# A helical minibinder on the surface of ClpS

The binder covers a largely helical surface of the ATP-dependent Clp protease adapter protein ClpS from Leptothrix cholodnii, where methionine, leucine and valine side chains lie alongside acidic residues and histidines. It is an 86-residue minibinder that meets this surface with two helices. All structures and binding outcomes described here are computed predictions, not experimental measurements.

Target sequence: MSDQKPNTPNVPAPPDDGQGAVIAEKQLQRVEPPRVYQVVMLNDDFTPMEFVVMVLQQFFRHDLEAATQIMLKIHHEGRAVCGVYTQDVAATKVEMVQAAARRAGHPLQCTMEVA

Starting binder sequence: NAEVERLQRLLARLGELIEEAKQLTREWLERVRQAGRDGEVTPEQVRRAEERVARAEVQFDKFFARMAKSIRQQIAEAKAAVAAAQ

In silico complex, binder last:
Amino acid sequence: MSDQKPNTPNVPAPPDDGQGAVIAEKQLQRVEPPRVYQVVMLNDDFTPMEFVVMVLQQFFRHDLEAATQIMLKIHHEGRAVCGVYTQDVAATKVEMVQAAARRAGHPLQCTMEVA
Amino acid sequence: NAEVERLQRLLARLGELIEEAKQLTREWLERVRQAGRDGEVTPEQVRRAEERVARAEVQFDKFFARMAKSIRQQIAEAKAAVAAAQ
Repeated sequence: MSDQKPNTPNVPAPPDDGQGAVIAEKQLQRVEPPRVYQVVMLNDDFTPMEFVVMVLQQFFRHDLEAATQIMLKIHHEGRAVCGVYTQDVAATKVEMVQAAARRAGHPLQCTMEVA
Repeated sequence: NAEVERLQRLLARLGELIEEAKQLTREWLERVRQAGRDGEVTPEQVRRAEERVARAEVQFDKFFARMAKSIRQQIAEAKAAVAAAQ
């Protein structure tokens, strides 16, 4: 990834030979990684722990040990990151979790935020 | 045999995670109790924290019991499969 964003200032004098400074600015903007989002699950007092673990395994592909660790972190800290994805994938994960929770009658809340 | 060992390690590891979670919860409660002795929280706030911890420990125990039951069944099935193959 290029960290250089040279911007060739265009002063009233004749244009510069190149656009090095402008190219560097464009390269920084263009090579900035696509924004990724973290999907976050929030604690509540009503969703069973085993449902949270099942969701973490099924929709986020964690094994049982990792899913249990994340579930316990949600319980202890109020929230935990379930995974990091591009915007469209993260939104799909949130929708799938919310739908599964509603279908099972649980108030489980899941959201996404820029990582 | 390798599957039995894997499942036994998994069961032990889940037990460790649950006991660590219980320990963290108890440490948190002791801090709340100390804050109560220092006058920083009310006795009612301490009582509510104690009730919350008691409920959490029941939930931890129920979760572990359910997972352990499932894993022990898988261990028994794996042992039976090894015995049948020998």

Binder helix 1 runs along the target helix spanning Leu64 to His76, while binder helix 2 also reaches target Met49, Glu50 and Val53. Mutations always refer to the binder. Each variant is made from, and compared with, the current lead, initially the starting design.

## The two helices between target Glu50 and Leu72

The first variant carries p.Lys62Arg, at a helix 2 position with no steady target contact. If this mutation is made, the binder is predicted to bind about equally well. The arginine only grazes target Glu50, and binder Leu10 gains contact with target Glu65. Exchanging one positive side chain for another probably changes little here, and the mutation is not kept.

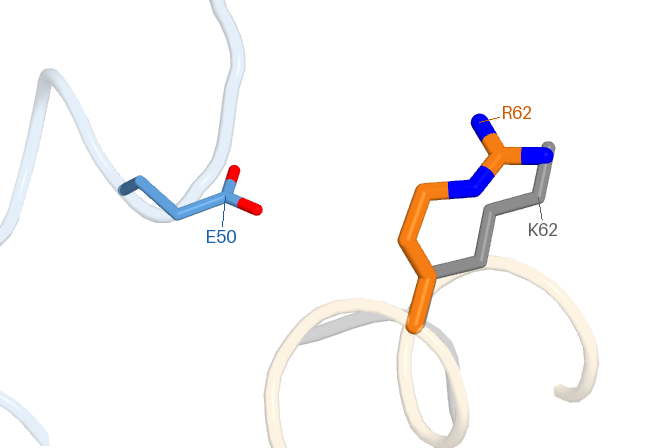
The p.Lys62Arg site beside target Glu50, with the old side chain gray, the new one orange and target residues blue. The close-ups each come from a single predicted structure, whose polar contacts are dashed; the description keeps to bonds found in a majority of the models.

The next variant combines p.Arg13His, p.Leu17Lys and p.Phe63Lys. Binder Arg13 forms a salt bridge with target Glu65, binder Leu17 rests on target Thr68 and Gln69, and binder Phe63 sits among target Met49, Glu50, Val53, Thr68 and Met71. Given these mutations, the binder is expected to bind far worse. It cannot be placed reliably on ClpS. Putting charge into hydrophobic contacts is a plausible cause, although no single mutation can be blamed.

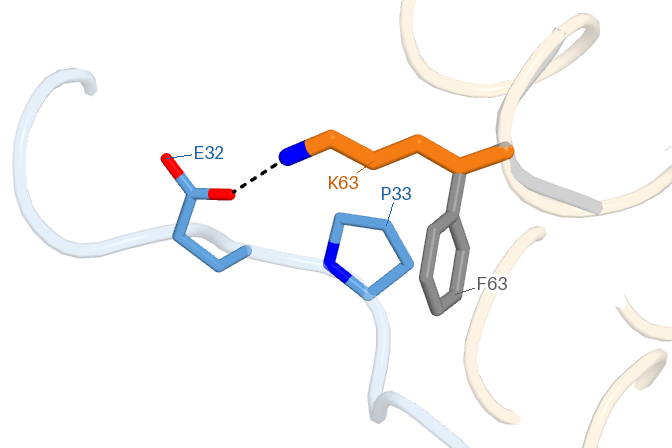
The p.Phe63Lys site with target Glu32 and Pro33, the old binder superposed on the new pose.

The mutation p.Phe63Asn alone replaces the same ring with a small amide. It is predicted to weaken binding greatly, and no dependable binding mode emerges. Asparagine is probably too short and polar to cover the target's methionines and valine.

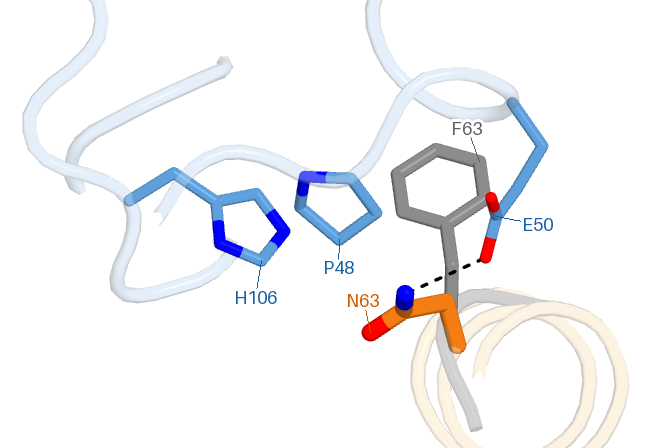
The p.Phe63Asn site with target Pro48, Glu50 and His106, the old binder superposed on the new pose.

On helix 1, p.Leu17Lys is paired with p.Ala21Leu, altering the leucine on target Thr68 and Gln69 and the alanine against target Leu72. If both are made, predicted binding is far worse. The binder's position becomes uncertain, so contacts offer no explanation; either the new charge or the added bulk could be responsible.

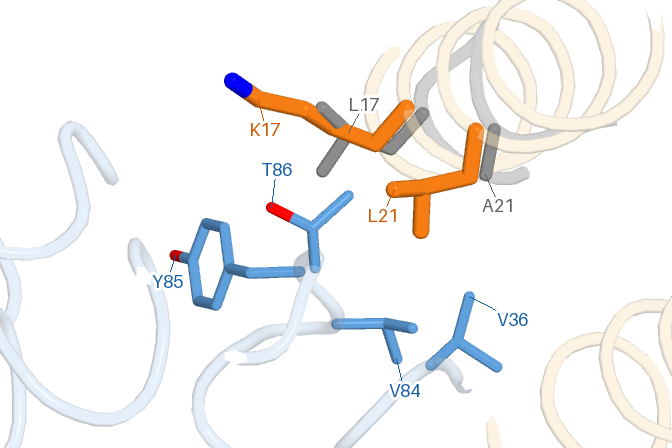
The p.Ala21Leu and p.Leu17Lys sites with target Val36, Val84, Tyr85 and Thr86, the old binder superposed on the new pose.

The mutations p.Arg13Asn, p.Leu17His and p.Gln59Ser replace the salt-bridge partner of target Glu65, the same leucine, and a glutamine lying on target Met49. With this set, the binder is expected to bind far worse. Binder Asn13 and His17 both hydrogen-bond to target Glu65, and the histidine touches target Gln69 but not Thr68. The serine stays on target Met49, and binder Ala56 meets target His75. The new hydrogen bonds apparently do not make up for the lost salt bridge and leucine packing.

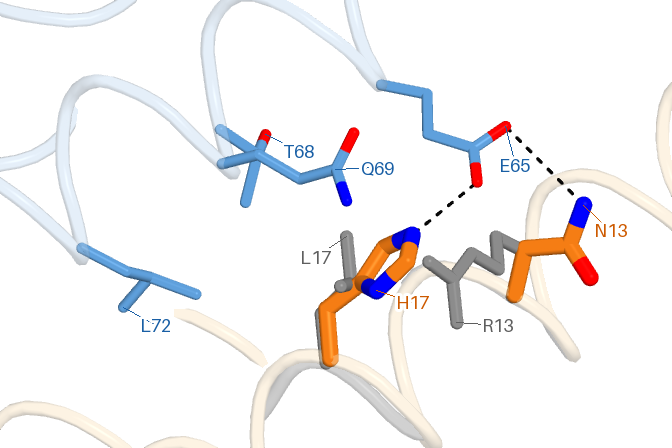
The p.Leu17His and p.Arg13Asn sites with target Glu65, Thr68, Gln69 and Leu72.

## Contacts around target Met49 and Leu64

The amide-to-imidazole mutation p.Gln59His, at the contact with target Met49, leaves predicted binding about as it is. Histidine lies against the same methionine, which suggests that this contact does not specifically need glutamine. The current lead is unchanged.

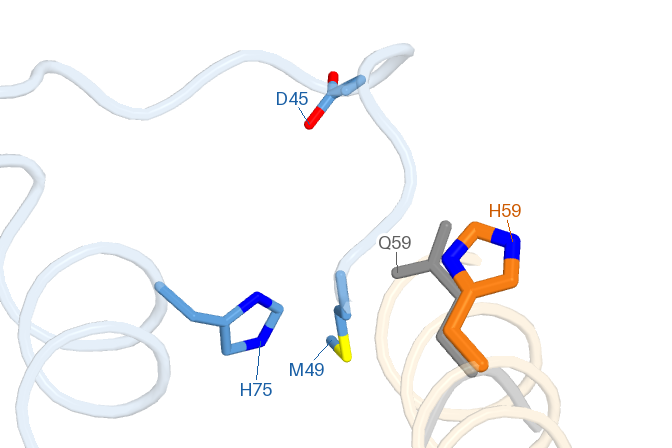
The p.Gln59His site with target Asp45, Met49 and His75.

The mutation p.Leu14Trp enlarges a helix 1 residue that fits against target Leu64 and Thr68. If it is made, the binder is predicted to bind far worse. No trustworthy complex results, perhaps because the indole is too large for the space between the helices.

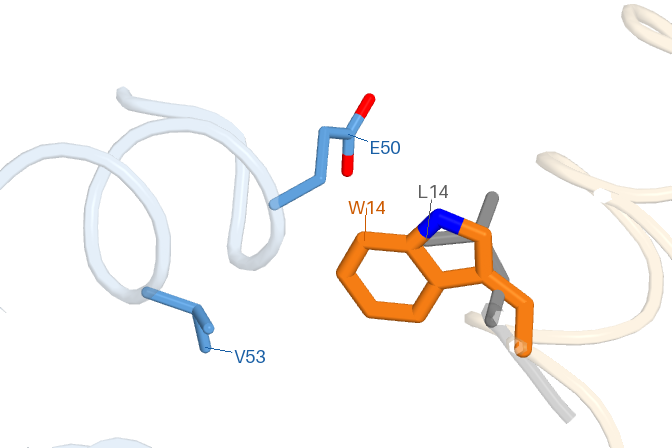
The p.Leu14Trp site with target Glu50 and Val53, the old binder superposed on the new pose.

A subtler change to that leucine, p.Leu14Ile, comes with p.Gln8Glu and p.Glu57Met, both at positions without steady target contact. Given these, the binder probably binds worse, although the prediction is uncertain. Isoleucine retains both of the leucine's partners, but binder Arg13 loses its packing on target Glu65. The backbone of binder Ala21 gains a hydrogen bond to target His76, and binder Arg55 a salt bridge to target Asp45. Branching near the backbone might shift helix 1, but the three effects cannot be separated.

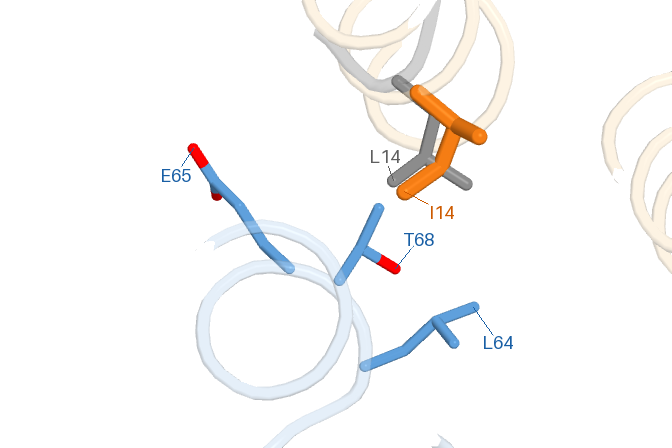
The p.Leu14Ile site with target Leu64, Glu65 and Thr68.

The aromatic-to-basic mutation p.Phe63Arg removes the ring lying among target Met49, Val53 and Met71. It is predicted to weaken binding severely. The binder finds no reliable placement, consistent with the cost of burying a charge on a mostly nonpolar patch.

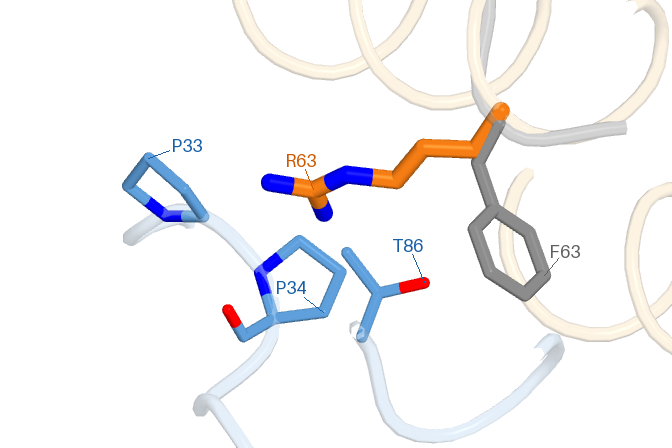
The p.Phe63Arg site with target Pro33, Pro34 and Thr86, the old binder superposed on the new pose.

Another variant changes that ring through p.Phe63Met, together with p.Leu17Ser, facing target Thr68 and Gln69, and p.Ile18Val, facing target Leu72. If all three are made, computed binding is far worse. The arrangement of the complex is uncertain. Each mutation reduces nonpolar bulk, a likely cause, but methionine cannot be judged separately.

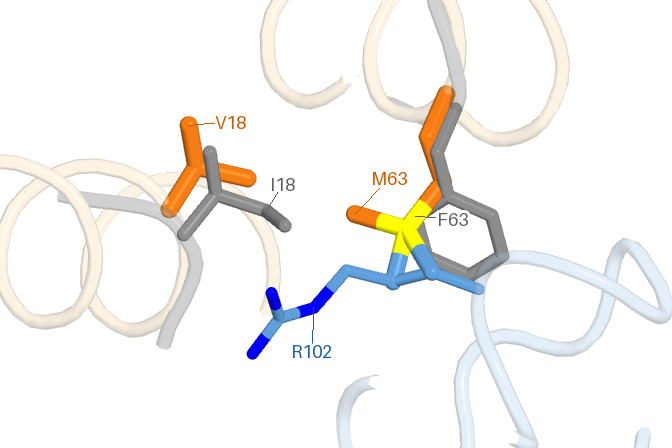
The p.Phe63Met and p.Ile18Val sites with target Arg102, the old binder superposed on the new pose.

If the binder is given p.Gln59Met, replacing the glutamine on target Met49, it is expected to bind much as before. That contact persists, while binder Leu10 reaches target Glu65, the binder Ala21 backbone hydrogen-bonds to target His76, and binder Arg52 pairs with target Asp45. Neither these additions nor the more hydrophobic side chain seems to bring a net benefit, and the mutation is not kept.

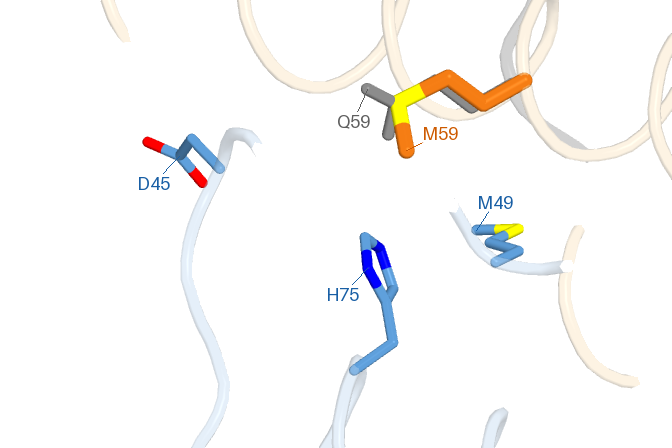
The p.Gln59Met site with target Asp45, Met49 and His75.

The aliphatic-to-aromatic mutation p.Ile71Phe alters a helix 2 residue that only brushes target Leu64. It weakens predicted binding. The new ring and binder Met67 both press against that leucine, but binder Arg66 loses its salt bridge to target Glu50. The extra bulk may disturb how helix 2 is seated.

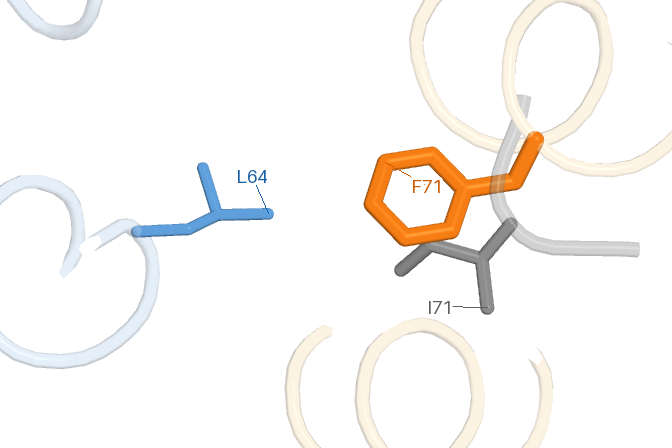
The p.Ile71Phe site with target Leu64.

## The patch around target Leu72, His75 and His76

The mutations p.Ala21Phe, p.Phe60Val and p.Phe63Leu redistribute bulk between the helices. Binder Ala21 touches target Leu72, binder Phe60 touches target Met49, Leu72 and His75, and binder Phe63 covers the patch around target Val53 and Met71. If these mutations are made, the binder is predicted to bind about equally well. The valine keeps only target Met49 and the leucine only target Glu50, whereas the new phenylalanine spans target Leu72, His75 and His76. Binder Arg52 and Arg55 pair with target Asp45, binder Met67 meets target Leu64, and binder Leu17 leaves target Thr68. The gains plausibly offset the losses, and the current lead stands.

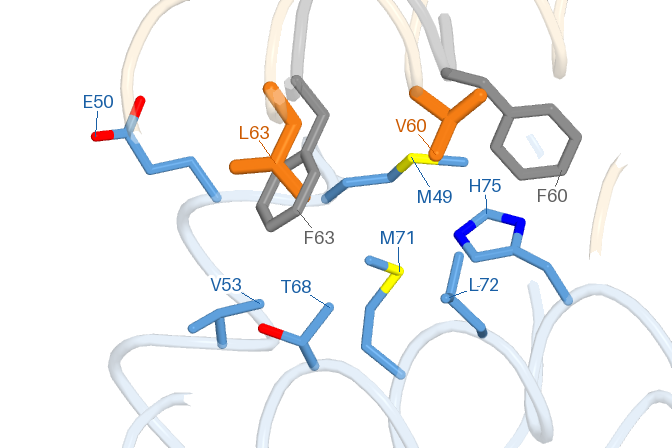
The p.Phe63Leu and p.Phe60Val sites with target Met49, Glu50, Val53, Thr68, Met71, Leu72 and His75.

On its own, p.Ile18Val removes one carbon from a side chain resting on target Leu72. Given this mutation, the binder is expected to bind far worse. Valine makes no steady target contact, and binder Leu17 loses target Thr68. Helix 1 packing seems to loosen, despite a new hydrogen bond from the binder Ala21 backbone to target His76 and salt bridges from binder Arg52 and Arg55 to target Asp45.

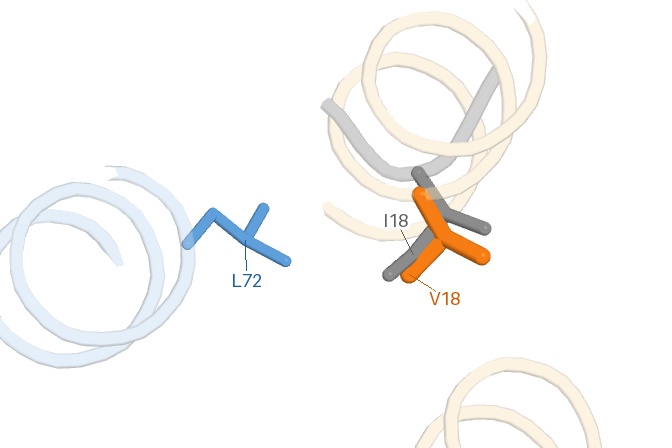
The p.Ile18Val site with target Leu72.

The paired mutations p.Leu24Lys and p.Lys62Arg change a leucine that grazes target His76 and a lysine without a steady partner. Together they are predicted to strengthen binding, and this variant becomes the current lead. Binder Lys24 now lies against target His76, while binder Arg62 makes no steady contact. Because p.Lys62Arg alone is neutral, the gain probably comes from position 24, where lysine can offer its aliphatic stem to the histidine and leave its charge in solvent.

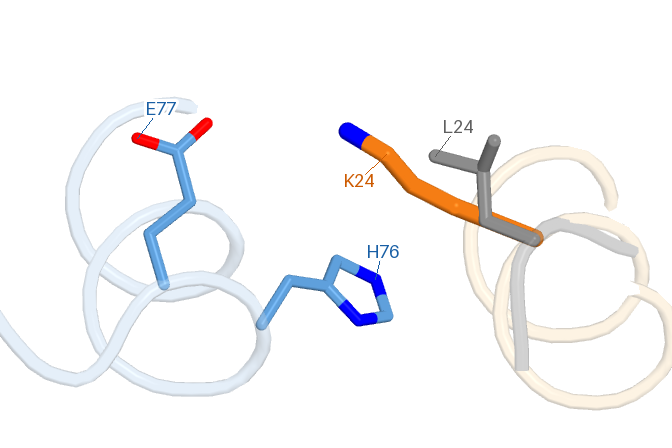
The p.Leu24Lys site with target His76 and Glu77.

## The interface margins at target Glu50 and His76

The mutation p.Arg66Ile replaces a helix 2 arginine that both lies against target Glu50 and forms a salt bridge with it. If it is made, the binder is predicted to bind better, and the mutation is carried forward. Isoleucine keeps the packing without the charge pair. The contacts alone do not explain the gain, although a less flexible side chain may cost less to immobilize.

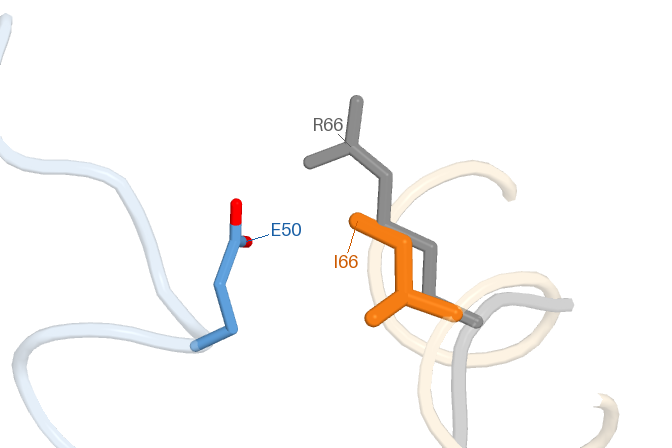
The p.Arg66Ile site with target Glu50.

The next variant adds p.Leu14Ile, p.Thr25Asp and p.Met67Gln. Binder Leu14 contacts target Leu64 and Thr68, whereas the threonine only skims target His76, and the methionine target Glu50 and Leu64. Given these mutations, the binder is expected to bind slightly better, and it becomes the current lead. The aspartate rests on target His75 and hydrogen-bonds to both it and target His76. The isoleucine keeps only target Leu64, and the glutamine remains marginal. The binder Ala21 backbone also bonds to target His76, and binder Arg62 settles against target Glu50. The histidine contacts are a plausible source of the gain, but no variant isolates them.

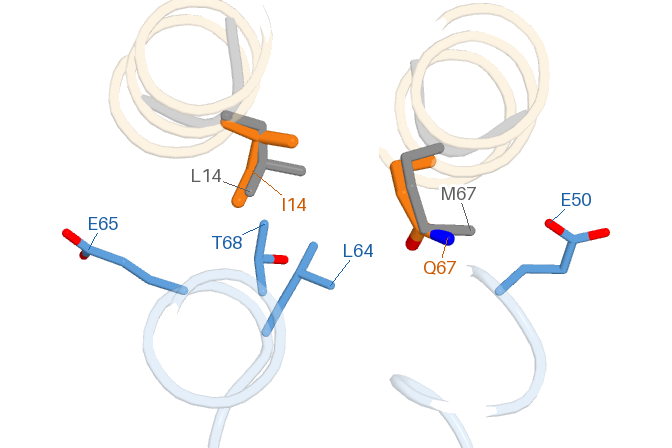
The p.Leu14Ile and p.Met67Gln sites with target Glu50, Leu64, Glu65 and Thr68.

## The interface as a whole

The best design overall carries p.Leu14Ile, p.Leu24Lys, p.Thr25Asp, p.Lys62Arg, p.Arg66Ile and p.Met67Gln. It is predicted to bind far better than the starting design, with a confidently modelled interface in which binder Arg62 now forms the salt bridge to target Glu50.

Final binder sequence: NAEVERLQRLLARIGELIEEAKQKDREWLERVRQAGRDGEVTPEQVRRAEERVARAEVQFDRFFAIQAKSIRQQIAEAKAAVAAAQ

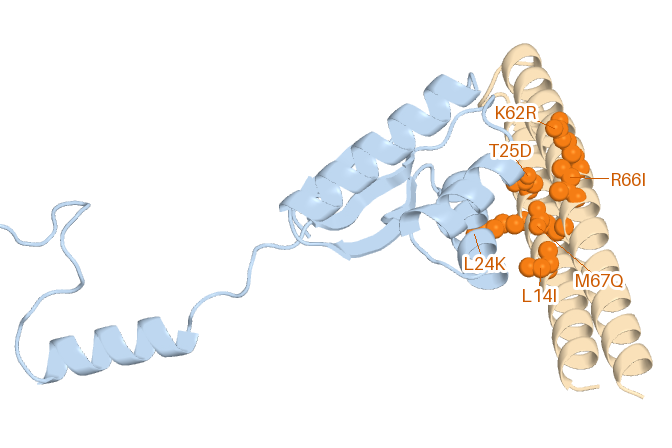
The whole final complex, with the target pale blue, the binder pale orange and side chains that differ from the start as orange spheres.

The predictions favor a closely fitted hydrophobic center, with binder Phe60 and Phe63 covering the surface around target Met49, Val53, Met71 and Leu72. Smaller nonpolar residues at these positions hold up only in a variant that also adds a ring at binder position 21. Along helix 1, the predictions favor leucine or isoleucine at position 14, leucine at 17 and isoleucine at 18, although the last is not among the final design's direct contacts. Binder position 59 accepts glutamine, histidine or methionine.

At the margins, the favored arrangement has binder Arg13 opposite target Glu65, binder Lys24 and Asp25 at the target histidines, and binder Arg62 and Ile66 beside target Glu50. The predictions disfavor charged or small polar residues at binder position 63, tryptophan at 14, valine at 18 and phenylalanine at 71. Polar residues at binder position 17 also fare poorly, though they appear only in combinations. Extra peripheral salt bridges and hydrogen bonds are not, by themselves, expected to compensate for lost hydrophobic packing.